Client: The site on large ribosomal subunit protein uL10, from bacteria, mixes positively charged side chains with small hydroxyls and hydrophobic patches. How does a minibinder cover the greasy parts without leaving polar groups buried and unpaired?

Target: MSKLVKQMQMEALRRTFTGVQDLILLNIQRLDARTTTQVRLDLRKKNIRLHMVKNTLASRVFKELGLEVPERCWQGPTIVAWGSTGIAQLAREIENWAERIRSEKPQVVFEPKVAIVEKRSVSFEEAKRFPTREEALGRVVGMILAAASNLVAQLQAPASRLAGQIKARAETHPPSSPA

Starting binder: MSLVERFEEEFERIMEGDEEDKDEKLLEHINRVAAAADEVEDDDEYFELLMLLDEYLDDYLEFREAQ

A model of the two together, with the target as the first chain:
């Protein structure tokens, strides 16, 4: 890849992700084009975008933007999902598709690598348990994520050992916000 | 001509066509690019093919939305 093309791609990444605080990194492999299109169309209707990134460029840009991603996550193909109103909806929609694909197409890889919440890394399992904005009002969770997410990021692949930190950080997910 | 350049020429040819099966041909082409990416051993070629795939999916979605 030429130096100029690399610089253009990094600038495009900066434009796309400046101001983004919540996102999910995904590993998607062997997903057929028809299904990929259905996933992307469904997610676009919900204001969620998917974009493939080159690991070497994205890791540098994300560091510049303060997005905390464990270095182990920059292995293999990386698709970034972002654009929802918060991490709870984003993780829920990604999990819905991951479960459907897992059941219908066992040879396909559709796996979250990590979630980023307010620029800090957390496990995808923990991200699924985050309250919506409305649910969080009764329990404003400060940034307990800052210290715990550094530890969580180091432990997530290949083992997700987060139970204590998830409890300290995650609220119960109250059934108070229908979409 | 490189593999990427061949895929680019074929995608453009399909996009310029007006055939009734254009939708199916675009998806079939995208699947061929994905299959090629699965067989490539060189990491740089692999990521080039995945980036191409991502751009073709975006173009295909715009085509679908314009229908």
């Amino acid at each position: 890849m030429s130096k100029l093309v690399k610089q253009m791609q990094m600038e495009a990444l900066r434009r796309t992700f400046t101001g983004v605080q919540d996102l999910i990194l995904l590993n998607i492999q062997r997903l057929d084009a028809r299904t990929t299109t259905q996933v992307r169309l469904d997610l676009r209707k919900k204001n969620i975008r998917l974009h493939m990134v080159k690991n070497t460029l994205a890791s540098r840009v994300f560091k510049e933007l303060g997005l905390e991603v464990p270095e182990r996550c920059w292995q293999g193909p990386t698709i970034v999902a972002w654009g929802s109103t918060g991490i709870a909806q984003l993780a829920r929609e990604i999990e819905n598709w991951a479960e459907r694909i897992r059941s219908e197409k066992p040879q396909v890889v559709f796996e979250p690598k990590v979630a980023i919440v307010e620029k800090r890394s957390v496990s995808f399992e923990e991200a699924k348990r985050f309250p919506t904005r409305e649910e969080a009002l009764g329990r404003v969770v400060g940034m307990i994520l800052a210290a715990a997410s550094n530890l969580v990021a180091q432990l997530q692949a290949p083992a997700s050992r987060l139970a204590g930190q998830i409890k300290a950080r995650a609220e119960t997910h109250p059934p108070s916000s229908p979409a | 001509m490189s593999l990427v350049e061949r895929f680019e020429e074929e995608f453009e040819r399909i996009m310029e066509g007006d055939e009734e099966d254009k939708d199916e041909k675009l998806l079939e082409h995208i699947n061929r690019v994905a299959a090629a990416a699965d067989e490539v051993e060189d990491d740089d070629e692999y990521f080039e093919l995945l980036m191409l795939l991502d751009e073709y999916l975006d173009d295909y979605l715009e085509f679908r939305e314009a229908q």

Consultant: Its second and third helices face that surface. Each design modifies the parent, meaning the best binder so far. All structures and binding outcomes here come from computation, not experiment.

Client: What does L27Q/D38K do?

Consultant: It ranks far lower, with no reliable pose. Binder L27 rests on target A33 and R34, where glutamine is less hydrophobic. Lysine at binder 38 may also repel the nearby target R30.

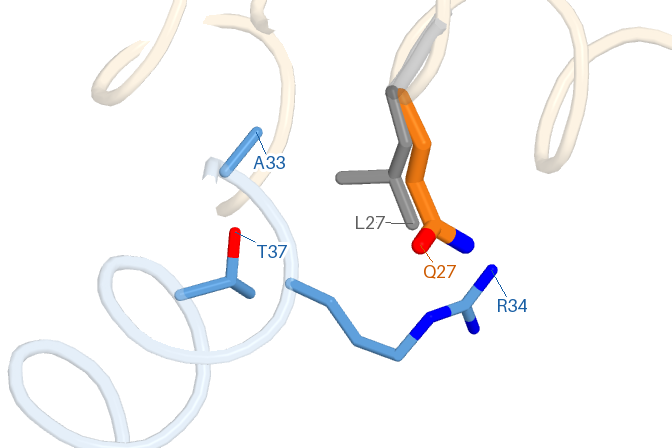
L27Q overlaid on the parent's pose by target A33, R34 and T37, with old side chains gray, new ones orange and target residues blue. The close-ups each come from a single predicted structure, whose polar contacts are dashed; a bond that most other predictions lack is treated as absent in the text.

Client: And D54V/L61Q?

Consultant: Computed binding drops steeply, and placement is uncertain. Binder D54 pairs with target R40 and hydrogen-bonds to target H51 and the M52 backbone; valine's side chain can do none of that. Glutamine also makes binder 61 polar where leucine covers target T37, R40, L41 and R44.

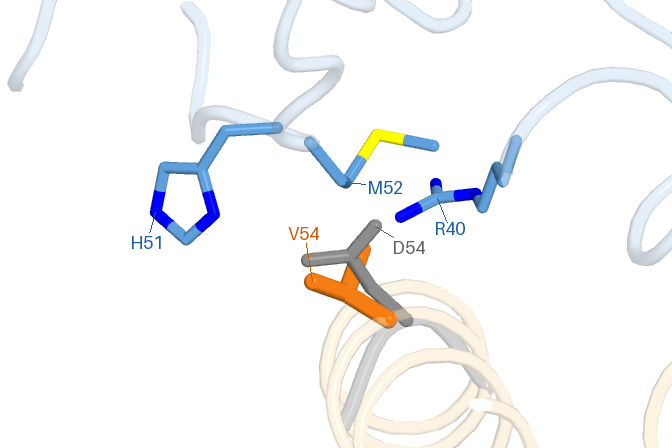
D54V overlaid on the parent's pose, with target R40, H51 and M52.

Client: How about L27A/D38G/D58E?

Consultant: It ranks lower and lacks a dependable pose. Glutamate keeps the charge that binder D58 offers target R40 and R44, but alanine shortens a packing side chain and glycine may loosen the second helix.

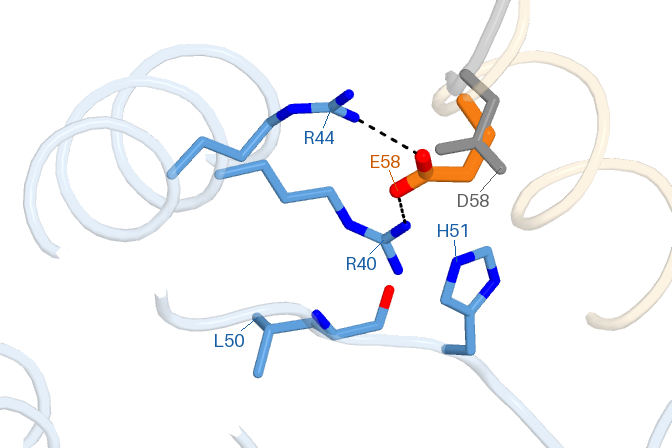
D58E with target R40, R44, L50 and H51.

Client: What about D54Q/E65V?

Consultant: Predicted binding is much weaker, with no convincing arrangement. Both substitutions remove acids that pair with arginines, target R40 and R44 respectively, which plausibly explains it.

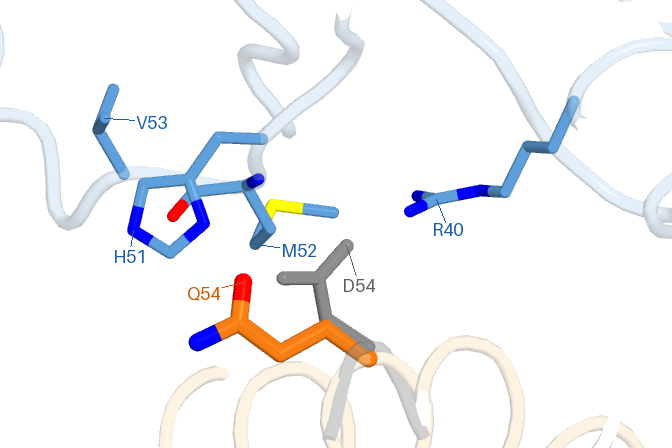
D54Q overlaid on the parent's pose, with target R40, H51, M52 and V53.

Client: D38W/F47T?

Consultant: The pair is computed to be strongly unfavorable, and the pose is unresolved. Binder F47 lies against target G76, whose exposed backbone could suit a flat ring better than threonine. The tryptophan's part is unknown.

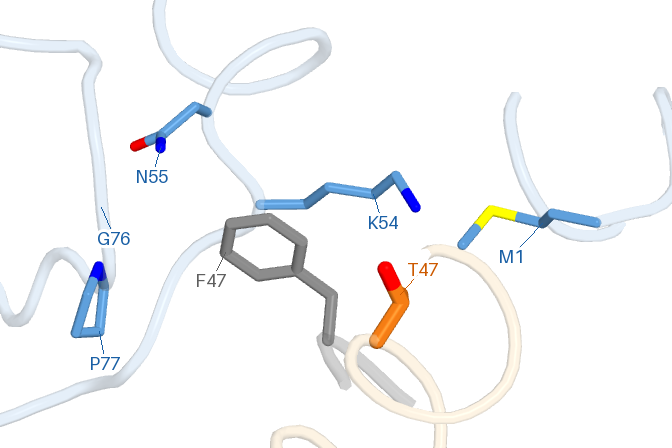
F47T overlaid on the parent's pose, with target M1, K54, N55, G76 and P77.

Client: How does I30V/D38S fare?

Consultant: Computed binding goes down, without a trustworthy pose. Valine trims binder I30, which touches target A33, and serine removes a charge near target R30. Either could matter.

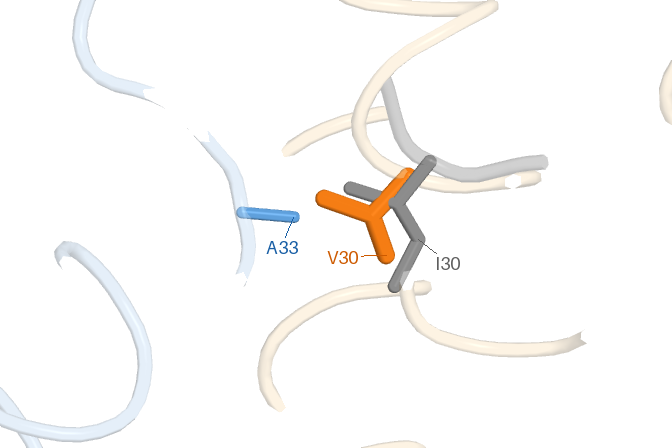
I30V overlaid on the parent's pose, with target A33.

Client: And Y46W/L57M/E65R?

Consultant: It ranks far lower and finds no clear position. Binder E65 pairs with target R44, so arginine probably brings repulsion. The other substitutions reshape side chains lying on target P77, T36 and R40.

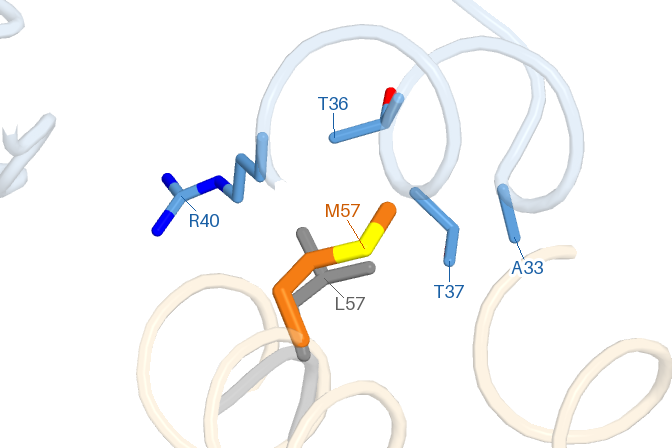
L57M overlaid on the parent's pose, with target A33, T36, T37 and R40.

Client: What happens with M51Y/D58E/L61V?

Consultant: It is predicted to bind much more tightly and becomes the parent. Binder Y51 keeps methionine's contact with target M52 and trades target V53 for K54. Binder E58 still bridges target R40 and R44, and V61 retains leucine's partners. Binder F47, L57 and R64 gain packing on target P77, A33 and L41 respectively. The helix may seat better, though no single substitution can take the credit.

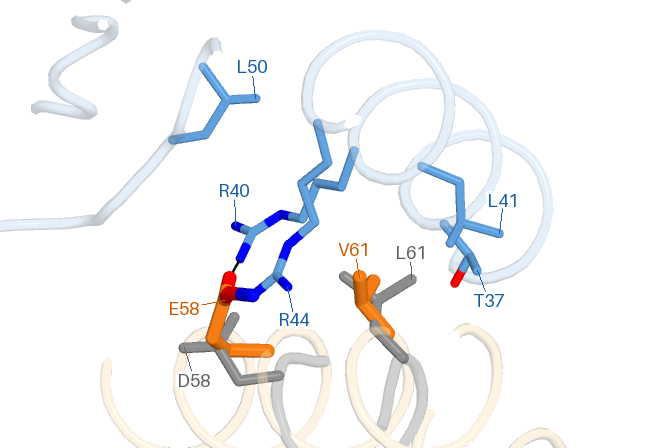
L61V and D58E with target T37, R40, L41, R44 and L50.

Client: I30V/R64E?

Consultant: Computed binding falls sharply. Binder V30 still touches target A33, but E64 gives up arginine's packing on target L41, perhaps because it is shorter. Binder L27 also leaves target A33 and R34, while Y46 gains a hydrogen bond to target Q29.

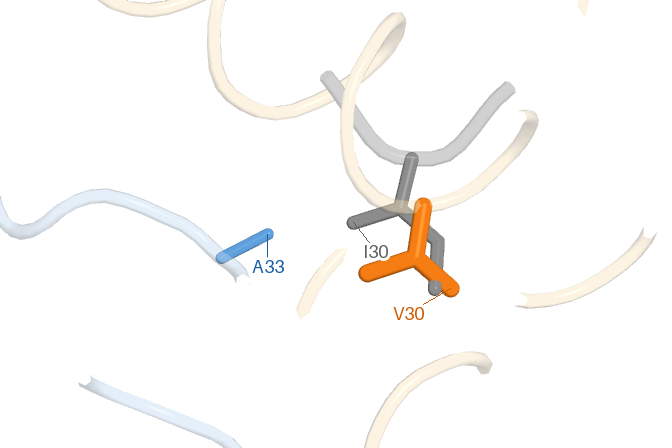
I30V with target A33.

Client: What about N31D/D38Y/L57Q?

Consultant: It ranks higher, so all three carry forward. Binder D31 hydrogen-bonds to the target A33 backbone, which asparagine only grazes in the parent. Binder Y38 reaches beyond aspartate to cover target Q29 and R30 and bond to the R30 backbone. Binder Q57 keeps leucine's packing on target T36 and R40, adding hydrogen bonds to target T37 and the A33 backbone. These polar groups find partners, which likely offsets shedding water. Binder E24 also gains a salt bridge to target R34.

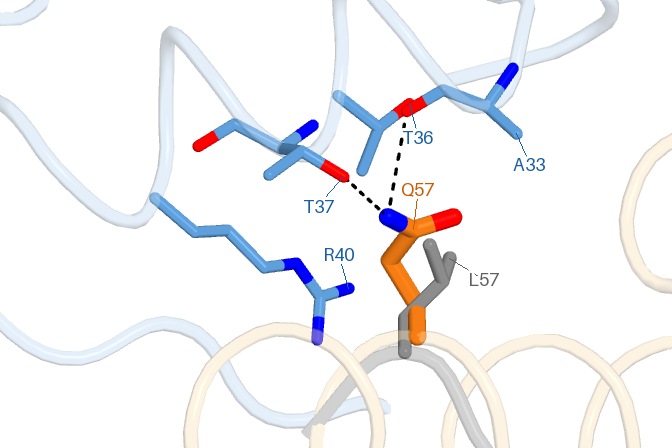
L57Q with target A33, T36, T37 and R40.

Client: And Y60R/V61P?

Consultant: The pair is predicted to weaken binding greatly. Binder 60 loses target T37, and 61 loses its whole patch around target L41. Proline probably distorts the helix, while arginine adds positive charge near a basic surface.

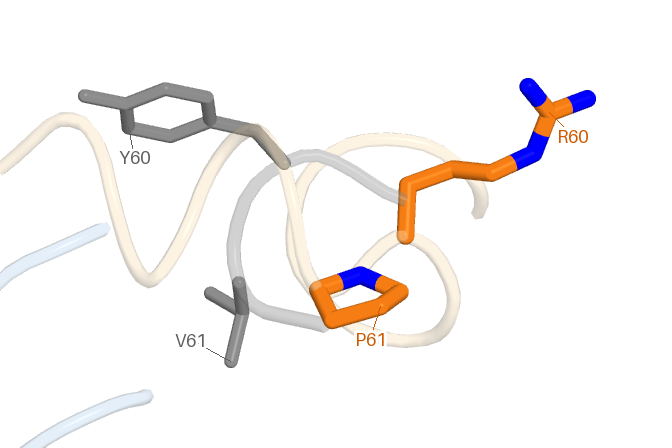
V61P and Y60R, with the parent overlaid on the new pose and no target residue near enough to draw.

Client: Y38T/Y46Q/R64T?

Consultant: That design ranks far lower. Binder T64 still reaches target L41, but T38 loses target Q29 and R30, and Q46 loses target P77. Rings stack well on arginine and proline, so removing both tyrosines is a likely cost.

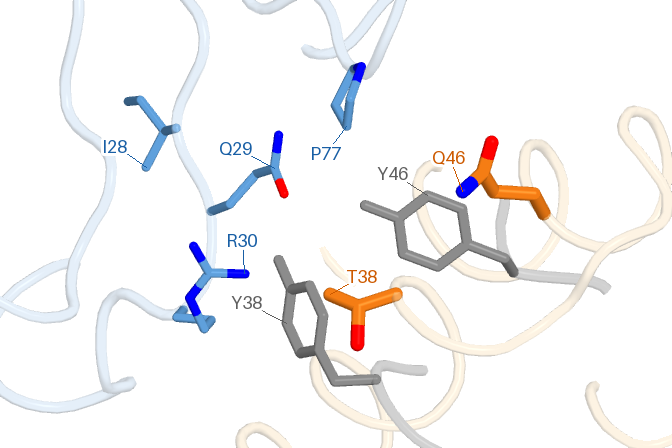
Y38T and Y46Q with target I28, Q29, R30 and P77.

Client: How does Y38L/E65A do?

Consultant: Predicted binding is weaker. Binder L38 packs on target R30 but has no hydroxyl to bond with its backbone. Binder A65 forfeits the salt bridge to target R44 and only brushes target L41.

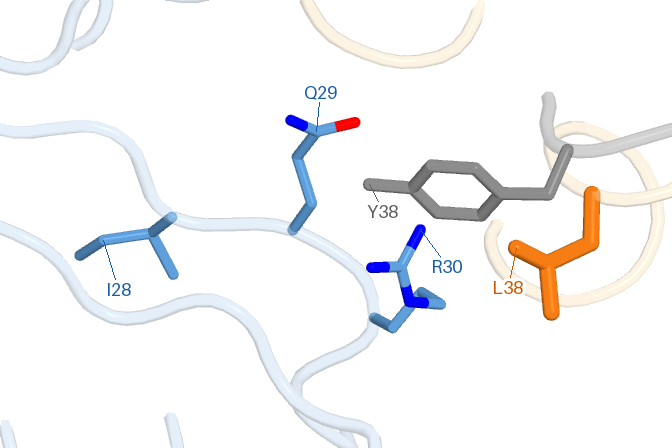
Y38L with target I28, Q29 and R30.

Client: What of E24P/Y38V/Y51N?

Consultant: Computed binding goes down a long way. Binder P24 cannot pair with target R34, V38 loses target Q29 and R30, and N51 merely skims target M52. Binder Y46 and F47 also leave target P77, suggesting that the smaller side chains unsettle neighboring packing.

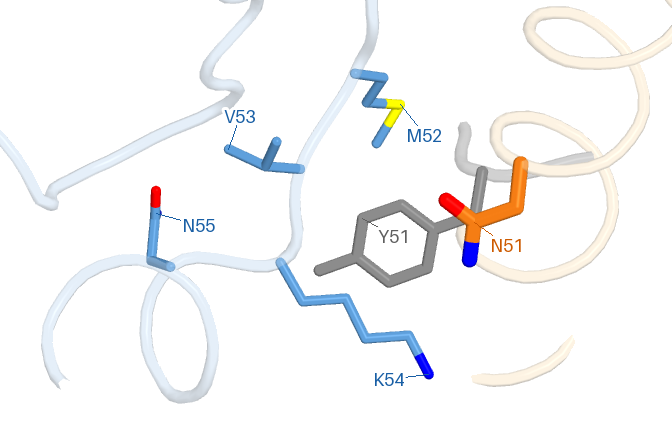
Y51N with target M52, V53, K54 and N55.

Client: F47L/R64Y/E65D?

Consultant: This combination is computed to be highly unfavorable. Binder L47 loses the ring's contacts with target G76 and P77. Binder Y64 keeps target L41, while the shorter D65 pairs with target R44 but misses L41. Binder E24, L27 and D31 lose contacts too, hinting at a wider shift.

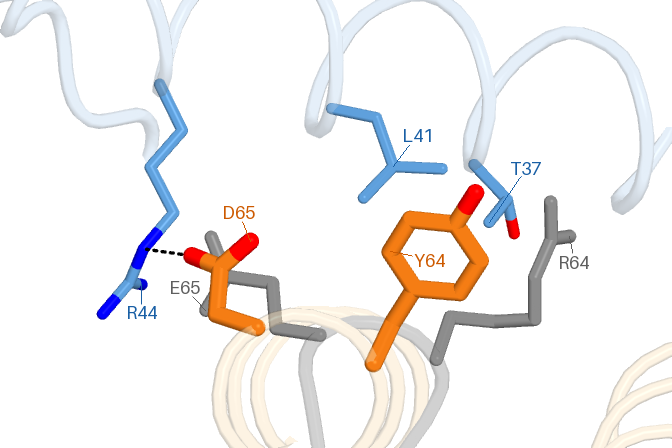
E65D and R64Y with target T37, L41 and R44.

Client: And Y51F/V61I/E62D?

Consultant: It ranks lower. Binder F51 and I61 keep their partners, F51 adds target V53, and D62 gains a salt bridge to target R44, so local contacts don't explain it. Elsewhere, binder E24, Y46 and R64 lose target R34, P77 and L41 respectively.

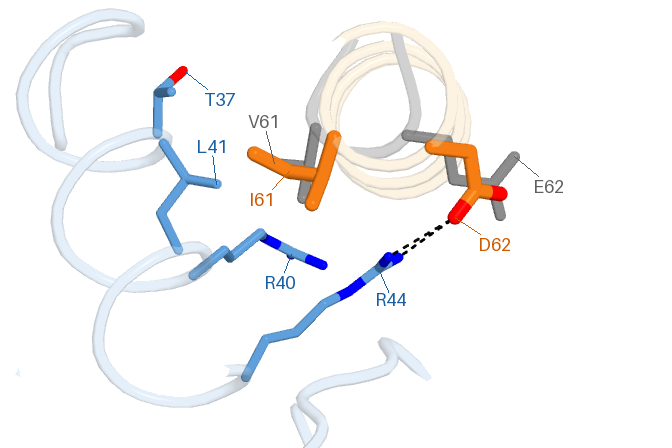
V61I and E62D with target T37, R40, L41 and R44.

Client: How about D31E/L50F?

Consultant: It is predicted to bind far more weakly. Binder E31 exchanges the bond to the target A33 backbone for a salt bridge with target R34. Binder F50 keeps target M52 but loses P77, as does binder Y46. Both larger side chains may fit poorly.

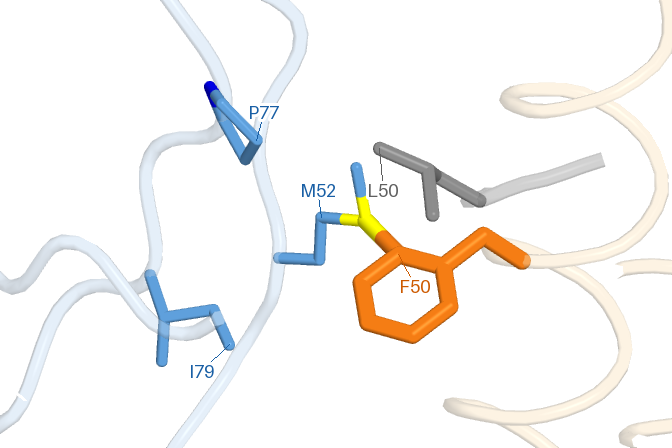
L50F with target M52, P77 and I79.

Client: What does Y60H/E62D give?

Consultant: Computed binding goes up, and both substitutions stay. Binder H60 packs on target T37 like tyrosine and adds a hydrogen bond to it. Binder D62 pairs with target R44, which glutamate scarcely touches. E62D also appears in a lower-ranking design, so that bridge alone guarantees nothing.

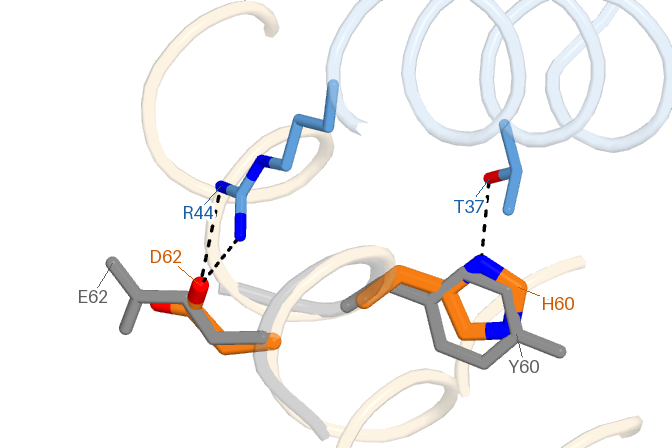
Y60H and E62D with target T37 and R44.

Client: Which design comes out best?

Consultant: That one, which ranks far above the start and has a confidently predicted interface. It carries N31D/D38Y/M51Y/L57Q/D58E/Y60H/L61V/E62D.

Final binder: MSLVERFEEEFERIMEGDEEDKDEKLLEHIDRVAAAAYEVEDDDEYFELLYLLDEYQEDHVDFREAQ

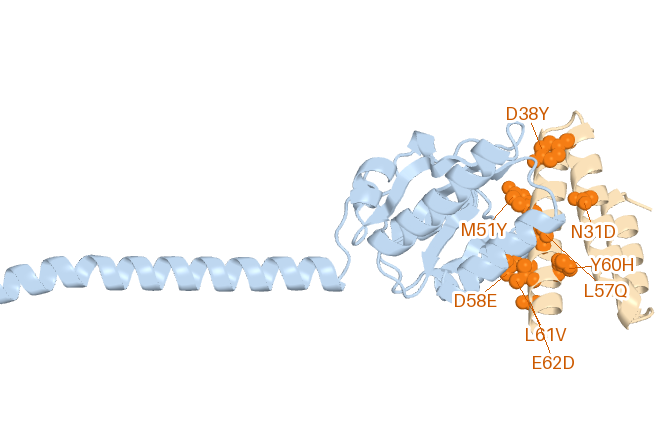
The final complex, with the target pale blue, the binder pale orange and side chains changed from the start as orange spheres.

Client: So what does this target want?

Consultant: The predictions favor acids facing its arginines: binder D54 and E58 at target R40, E58, D62 and E65 at target R44, and E24 at target R34. They favor hydrogen-bond partners too, with binder D31, Y38 and D54 meeting the target backbone, and Q57 and H60 meeting target T36 and T37.

For packing, they favor aromatic rings at binder 38, 46, 47 and 51, against target R30, P77, G76 and M52 respectively. Binder L27 and I30 cover target A33, L50 lies on target M52 and P77, and compact V61 joins R64 at target L41.

The modelled results argue against removing the acids at binder 54 and 65, replacing those rings with small side chains, enlarging binder 31 and 50, or putting proline in the third helix. Because the substitutions come in groups, each single-position preference remains an inference.